A nanobody against an actinomycete DUF4873 protein

The starting design is a nanobody (VHH) that sits across several strands and nearby loops of its target, a DUF4873 domain-containing protein from Actinomycetes.

Target: MIDIPTELVPAPDYSGPAVLDVPGAEVPVRVTLSGHLDPIDGRFHWYGRITADPGAELPDPGRGQVTLILPDGSAAAGRLQERDPWGNLRIVGVGAPPFAPEIR

Starting nanobody: QVQLVESGGGLVQAGGSLRLSCAASGSIYSIYYVGWYRQAPGKERELVAAINSADGSTYYADSVKGRFTISRDNAKNTVYLQMNSLKPEDTAVYYCAADLWYPDKKYWGQGTQVTVSS

Folding the sequences together gives this model.
Amino acid sequence: MIDIPTELVPAPDYSGPAVLDVPGAEVPVRVTLSGHLDPIDGRFHWYGRITADPGAELPDPGRGQVTLILPDGSAAAGRLQERDPWGNLRIVGVGAPPFAPEIR
Amino acid sequence: QVQLVESGGGLVQAGGSLRLSCAASGSIYSIYYVGWYRQAPGKERELVAAINSADGSTYYADSVKGRFTISRDNAKNTVYLQMNSLKPEDTAVYYCAADLWYPDKKYWGQGTQVTVSS
């Protein structure tokens, strides 16, 4: 069998720890984030998945904006969406992302 | 855009086995997970099994746990659902779906009928 070192999932722009800031709580999480500049609206769209650290609970989605804070203090507002089959949350945002997009 | 083609459905006696296939093509590297769903007449579509494209983690609904196995062949870009110990209540149209990293987009196959006779 030939071993093919092919990427099966696009590399994220950020993968690591973060803090999910919601009213009344700061939740330590791990995130995998990516994004792109949308040519139709000219704005940066970012998105990803949030996994709670062991022992932490993720807040329920759908009520309002949350803030995602990365270890360097960079933060951005986003919205939580429904859980995936493993209980992780989807987050989306428009505008400046909480990570540094790769220069192309 | 992702295209999904299911195959492997059919008629089987209770206690029997079937293996469903879901072949993916197109922008397959954007897929976050592939799920198998089923919809019986008069019921809502339900997720029965899923496999994460990044780490291979699996999920099973309680109703199929221990009987169904989801797996992936990355060389063929195909996800399988091995269904063992089939029961009449497993009768449904089975759909595979790809949930993408991008928001608001899930791609569905056309479905394959599974009928389990007693």
């Amino acid at each position: 069998m030939i071993d093919i070192p092919t990427e099966l999932v696009p590399a994220p722009d950020y993968s690591g720890p973060a803090v999910l800031d919601v009213p009344g709580a700061e939740v330590p999480v791990r995130v995998t984030l990516s994004g792109h500049l949308d040519p139709i609206d000219g704005r940066f769209h970012w998105y990803g998945r949030i996994t709670a650290d062991p022992g932490a609970e993720l807040p329920d989605p759908g009520r309002g904006q949350v803030t995602l804070i990365l270890p360097d203090g960079s933060a951005a507002a986003g919205r939580l969406q429904e859980r995936d089959p493993w209980g992780n949350l989807r987050i989306v945002g428009v505008g400046a992302p909480p990570f540094a997009p790769e220069i192309r | 855009q992702v295209q999904l083609v299911e195959s492997g459905g059919g008629l089987v006696q209770a206690g029997g086995s079937l293996r469903l296939s879901c072949a993916a093509s197109g922008s397959i590297y954007s897929i976050y997970y592939v799920g198998w769903y089923r919809q019986a007449p008069g019921k809502e579509r339900e997720l029965v099994a899923a496999i994460n494209s990044a780490d291979g983690s699996t999920y099973y609904a309680d109703s199929v746990k221990g009987r169904f196995t989801i797996s992936r062949d990355n060389a063929k870009n195909t996800v399988y659902l091995q269904m063992n110990s089939l029961k009449p209540e497993d009768t449904a149209v089975y759909y595979c779906a790809a949930d993408l990293w991008y928001p608001d987009k899930k791609y569905w196959g056309q479905g394959t009928q599974v009928t389990v006779s007693s």

Residues are numbered sequentially along each chain, not by an antibody scheme. All structures and binding effects here are computed rather than measured, and may be mistaken.

The nanobody's Y33 (CDR1), L47 (framework), and A50, N52, S57 and Y59 (CDR2) gather around the target loop bearing P85 and W86. Its Y32 lies against target R49 and D84. CDR3 covers the strands, pairing D99 with target R49 and laying W101, Y102 and P103 over target V9, Y47, R49, R90 and V92. Each mutant is compared with the parent sequence, the best design so far, and substitutions always refer to the nanobody.

S30R+A50V+S57V reduces predicted binding, and the mutant cannot be placed reliably on the target. In the parent, S30 in CDR1 has no lasting contact, while A50 and S57 lie against the P85–W86 loop. The branched valines may crowd that loop, but the three effects cannot be separated.

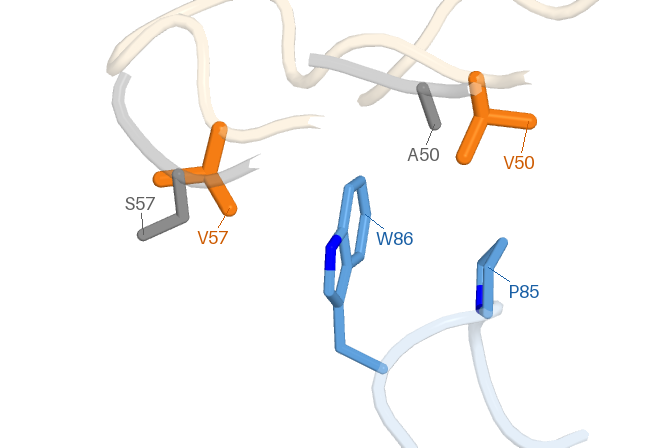
A50V and S57V beside target P85 and W86, with old side chains in gray, new ones in orange and target residues in blue. Here and below, any dashes link polar atoms that lie close in one sampled model; the text goes by what most predictions agree on, which may be fewer bonds.

D99W leaves predicted binding essentially unchanged. This CDR3 position trades its salt bridge with target R49 for packing against E82, and the nanobody shifts, its L100 backbone now hydrogen-bonding to target R90. The original salt bridge seems replaceable.

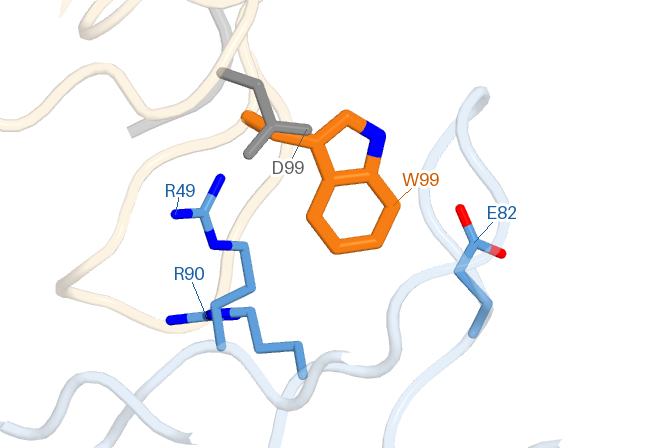
D99W with target R49, E82 and R90.

Y33R+I51L+Y102F gives a much poorer predicted binder, with no dependable binding mode. Y33 had packed on target P85 and W86, I51 in CDR2 had grazed W86, and Y102 had rested on Y47. Replacing the ring at 33 with a flexible cation is a plausible cause, though it is not isolated here.

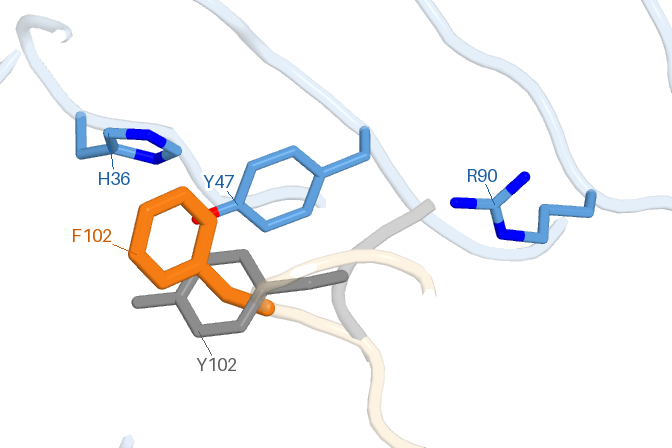
Y102F laid onto the earlier pose, with target H36, Y47 and R90.

With P103T, predicted binding stays about level. The CDR3 proline's packing on target Y47, R90 and V92 gives way to a backbone hydrogen bond with R90. The nanobody shifts and finds hydrogen bonds to target I4, P10 and N88, which may offset the loss.

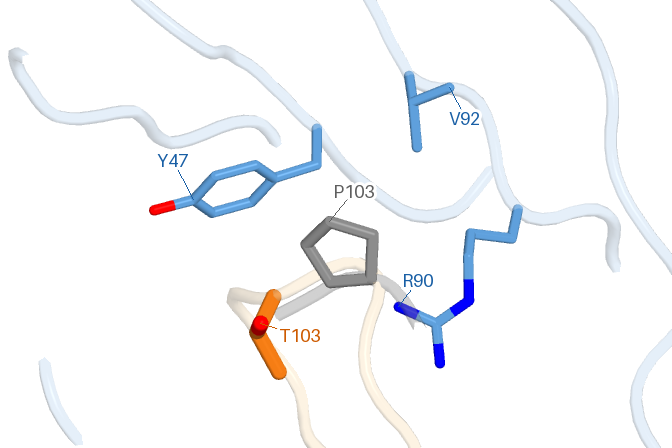
P103T with target Y47, R90 and V92.

Y32D makes no real difference to predicted binding. The tyrosine packed on target R49 and D84 and hydrogen-bonded to D84, whereas the aspartate forms salt bridges with R49 and R90. The charges are complementary, but the nanobody moves and its D99 loses R49, so the gains and losses may cancel.

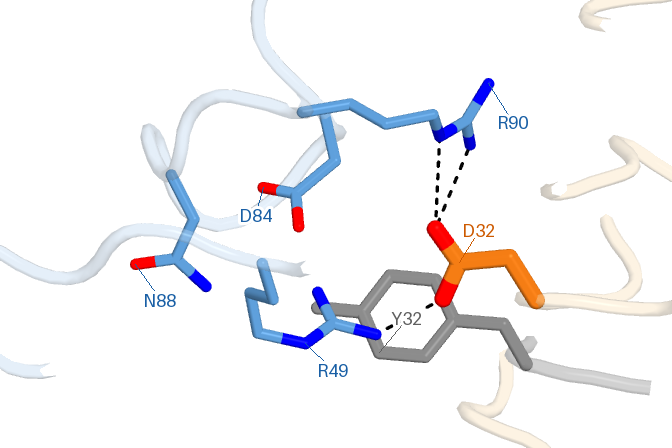
Y32D with target R49, D84, N88 and R90.

Y32S+Y102E+D104R is a poorer predicted binder whose placement is uncertain. It removes the rings that lay on target R49, D84 and Y47. It also puts a positive charge at CDR3 position 104, which had only brushed target Q81 and lies near R90. Any of these could contribute.

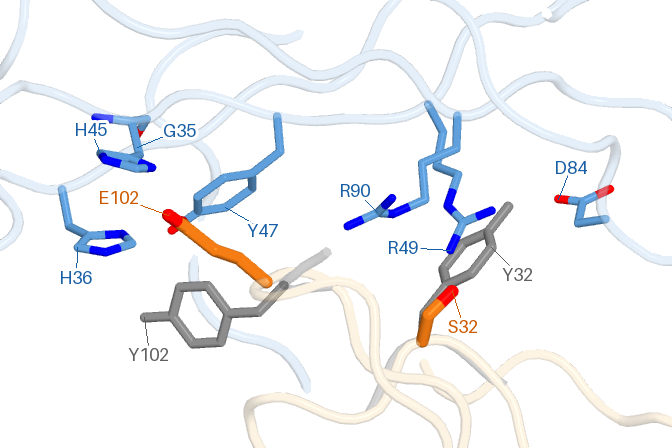
Y102E and Y32S laid onto the earlier pose, with target residues including Y47, R49, D84 and R90.

After A54K, predicted binding is about the same. The CDR2 alanine only skimmed target V9, while the lysine packs against it and hydrogen-bonds to the P10 backbone. Such peripheral contacts seem to add little.

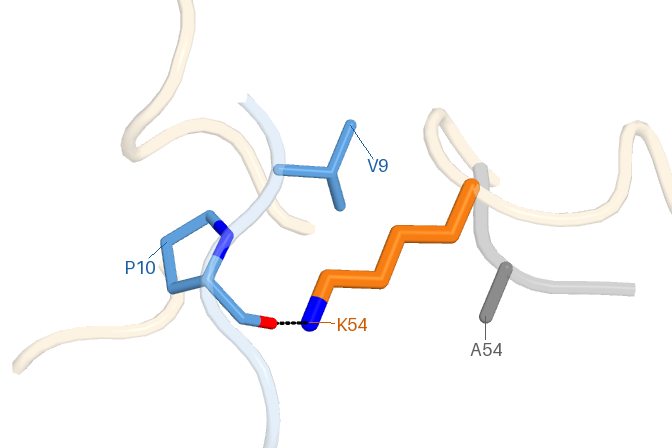
A54K with target V9 and P10.

Y33G greatly reduces predicted binding and leaves no trustworthy pose. Glycine removes the ring that covered target P85 and W86 and makes the backbone more flexible. As a lone substitution, it suggests that the interface depends on a substantial side chain here.

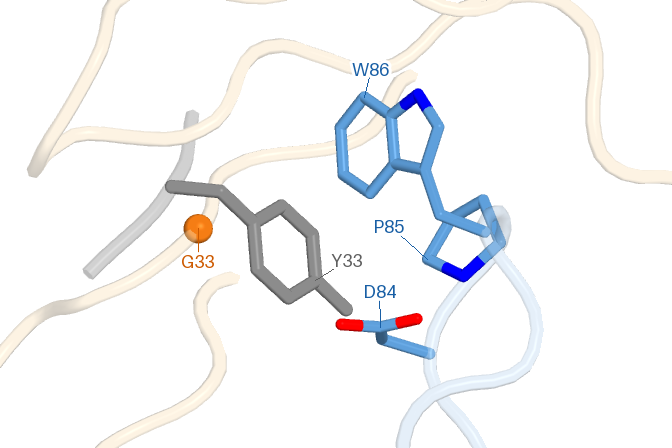
Y33G with target D84, P85 and W86.

D104S yields a much better predicted binder and becomes the parent sequence. Where aspartate hardly reached target Q81, serine hydrogen-bonds to it and packs against R90, so a small, neutral polar group appears to fit this spot. As the nanobody shifts, its Y33 gains target D84 and its L100 backbone bonds to R90. Both also appeared with D99W and Y32D, so they are unlikely to explain the gain alone.

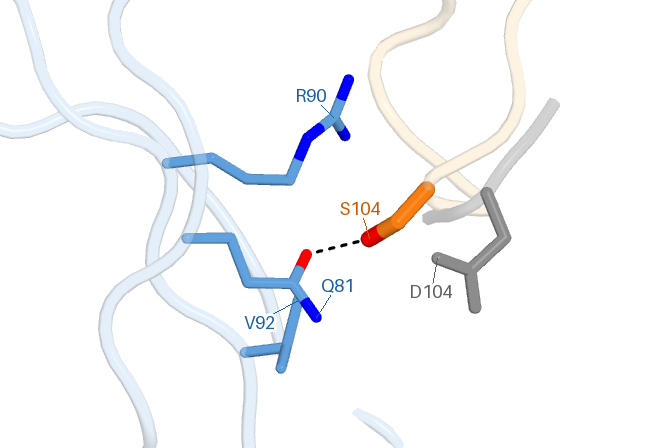
D104S with target Q81, R90 and V92.

Y32D+Y33W+Y59L improves predicted binding, and all three are carried forward. D32 again exchanges the tyrosine's contacts for salt bridges with target R49 and R90. W33 presents a broader ring to D84, P85 and W86, and L59 keeps the packing on P85 and W86. In CDR3, W101 gains target Y47 and R90, Y102 hydrogen-bonds to D38, and D99 leaves both R49 and an unfavorable approach to E82. Y32D alone was neutral in the earlier parent, so the credit goes to the combination.

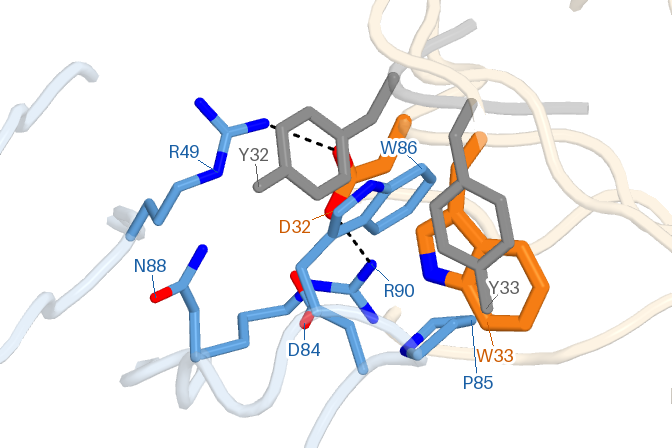
Y33W and Y32D with target residues including R49, D84, P85, W86 and R90.

With N52D, predicted binding is improved again, making this the parent sequence. Aspartate keeps the asparagine's packing on target W86 and adds a salt bridge to R49, although the nanobody's S57 slips off W86. The two side chains have nearly the same shape, so the charge is the likely benefit.

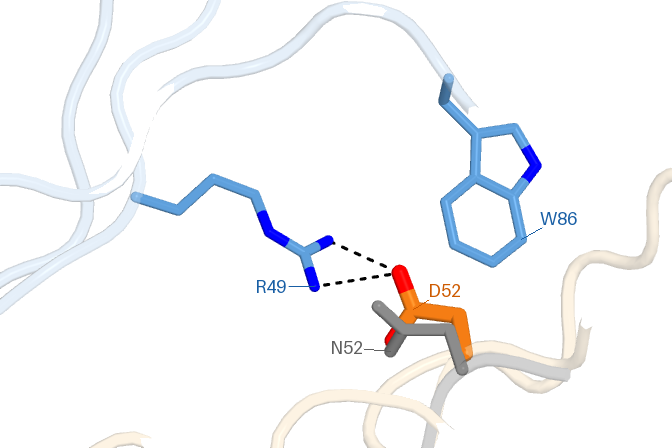
N52D with target R49 and W86.

S104W sharply reduces predicted binding. In the current parent, serine hydrogen-bonds to both target Q81 and R90, while tryptophan only packs against them. The nanobody shifts and its D32 and W101 lose their packing on R90, suggesting that the large ring disturbs its neighbors' fit.

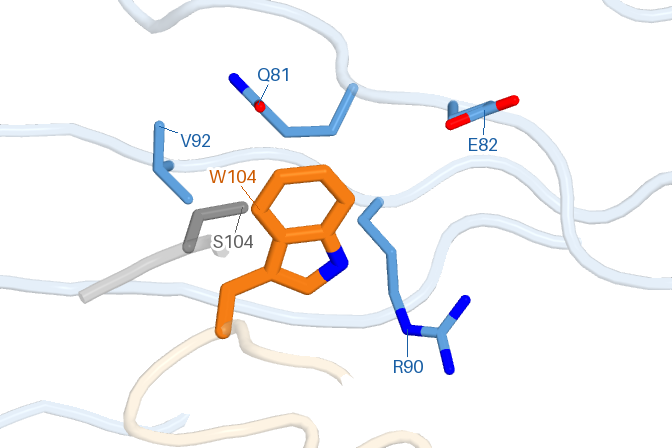
S104W with target Q81, E82, R90 and V92.

D55V+G56L+S104G is a far poorer predicted binder. In CDR2, position 55 stays clear of the target and L56 makes only glancing contact with I2, D3 and I4. Glycine at 104 forfeits the hydrogen bonds to target Q81 and R90. That is the most visible loss, though replacing G56 could also strain its loop.

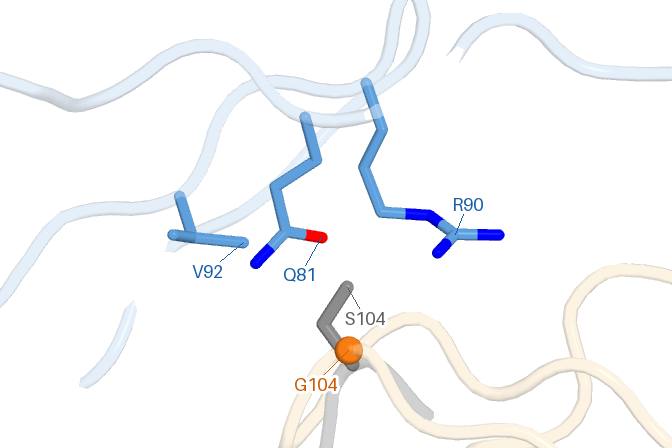
S104G with target Q81, R90 and V92.

Predicted binding falls steeply with A50Q, and the model no longer settles on a pose. The alanine's methyl group tucks against target P85 and W86, where a longer, polar side chain probably has no room. The earlier mutant containing A50V is consistent with a tight space.

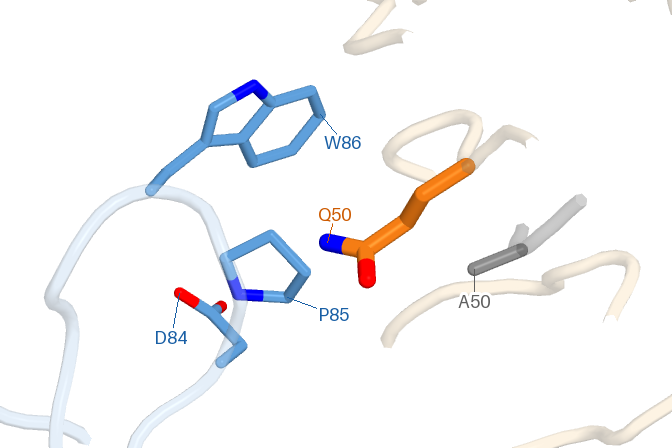
A50Q with target D84, P85 and W86.

L100I makes a poorer predicted binder. Both residues hydrogen-bond to target R90 through the backbone, so the contacts do not explain the drop. Isoleucine branches closer to the backbone and might suit the shape of CDR3 less well.

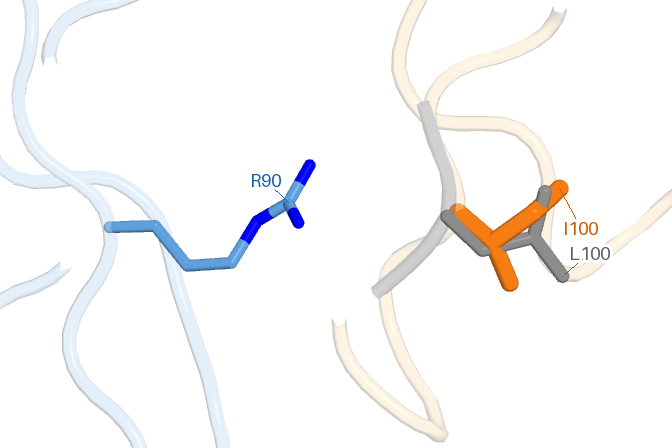
L100I with target R90.

For D55S+T58L+L100W, predicted binding is greatly reduced. Position 55 remains off the target, position 58 in CDR2 still just grazes W86, and W100 keeps the backbone bond to R90. However, the nanobody shifts, costing D32 its packing on target R90 and S104 its bond to Q81. The bulky tryptophan may be responsible, but it is not tested alone.

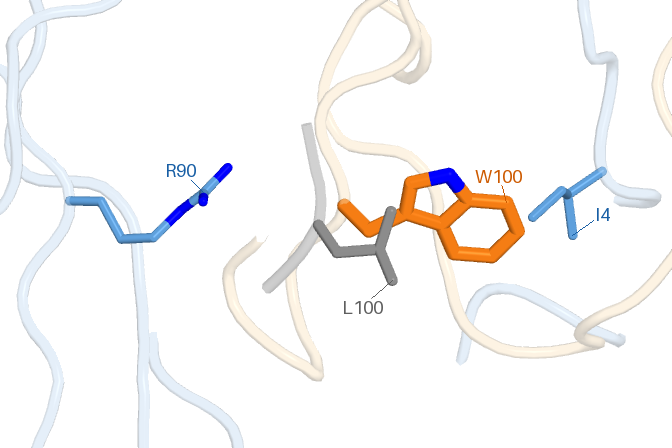
L100W with target I4 and R90.

A54L+T58F+S104W is also a much poorer predicted binder. L54 advances from light contact to packing on target V9, with a backbone hydrogen bond to T6, while F58 remains at the fringe of W86. W104 again replaces the hydrogen bonds to Q81 and R90 with packing. Since S104W alone causes a large drop, it could account for this one.

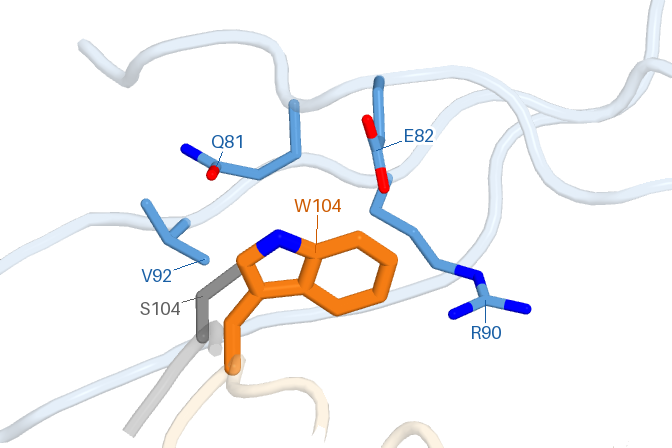
S104W with target Q81, E82, R90 and V92.

D32E+D52N+Y102R lowers predicted binding substantially. E32 keeps the salt bridges to target R49 and R90 but comes close to the like-charged D84. N52 gives up the salt bridge to R49, reversing an earlier gain. R102 leaves the tyrosine's site on target H36, D38, H45 and Y47 for A11 and S34, and the nanobody's W101 loses G48 and R49 as the pose moves. The cost is probably shared.

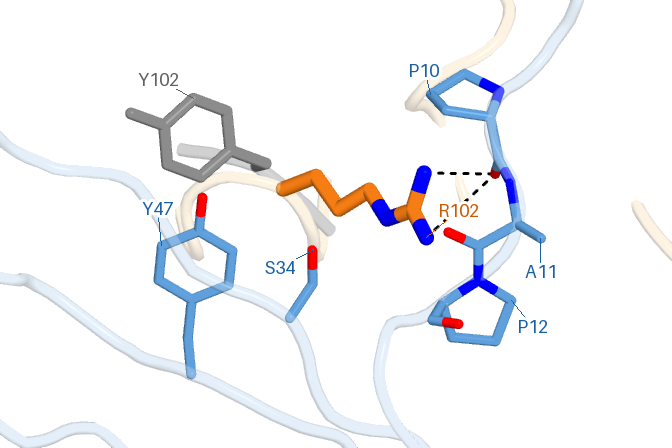
Y102R, with the old binder laid onto the new pose and target residues including A11, S34 and Y47.

Y102E on its own greatly reduces predicted binding. Tyrosine packs on target H36, H45 and Y47 and hydrogen-bonds to D38. Glutamate still touches H36 and Y47 and bonds to H45, but it brings a negative charge next to D38. Repulsion and the loss of the ring probably both matter.

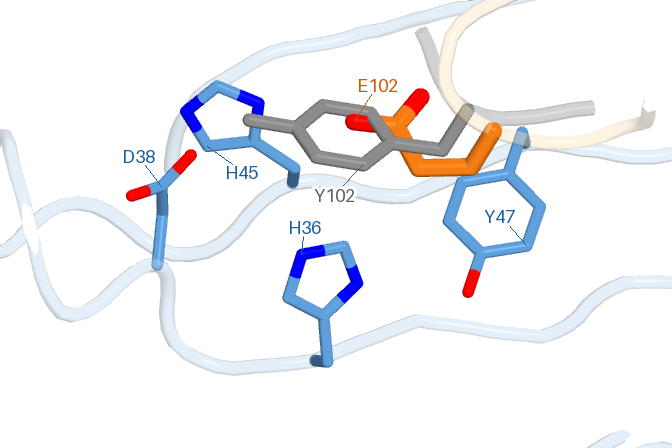
Y102E with target H36, D38, H45 and Y47.

The best design overall is Y32D+Y33W+N52D+Y59L+D104S, a much better predicted binder than the start, with a confidently modelled interface.

Final nanobody: QVQLVESGGGLVQAGGSLRLSCAASGSIYSIDWVGWYRQAPGKERELVAAIDSADGSTLYADSVKGRFTISRDNAKNTVYLQMNSLKPEDTAVYYCAADLWYPSKKYWGQGTQVTVSS

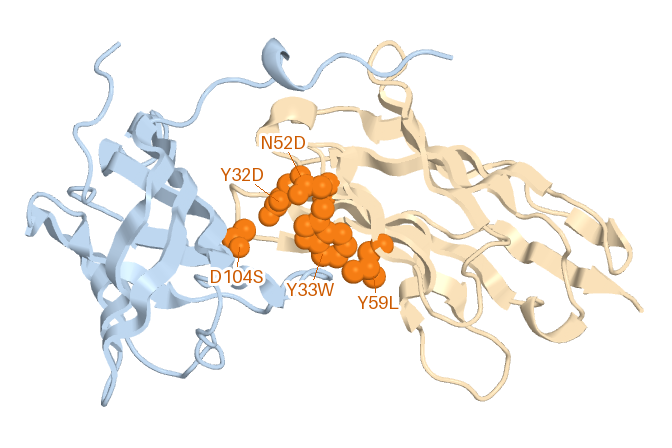
The whole final complex, with the target in pale blue, the binder in pale orange and side chains that differ from the start as orange spheres.

Against the target's P85–W86 loop, the predictions favor a large aromatic residue at nanobody position 33 and a small one at 50, supported by hydrophobic side chains at 47 and 59. Around target R49 and R90 they favor short acidic side chains, most clearly D52, with D32 as part of a combination. In the final design D99 also pairs with R90.

In CDR3, the predictions favor keeping leucine at 100, W101 across the target's Y47–R49 strand, and tyrosine at 102, where it meets H36, H45, Y47 and D38. Position 104 does best with serine, which is small and hydrogen-bonds to target Q81 and R90. They argue against added bulk at 50 or 104, removing the ring at 33, isoleucine at 100, and placing a negative charge beside target D38. Extra contacts from position 54 to the target's N-terminal loop bring no evident benefit.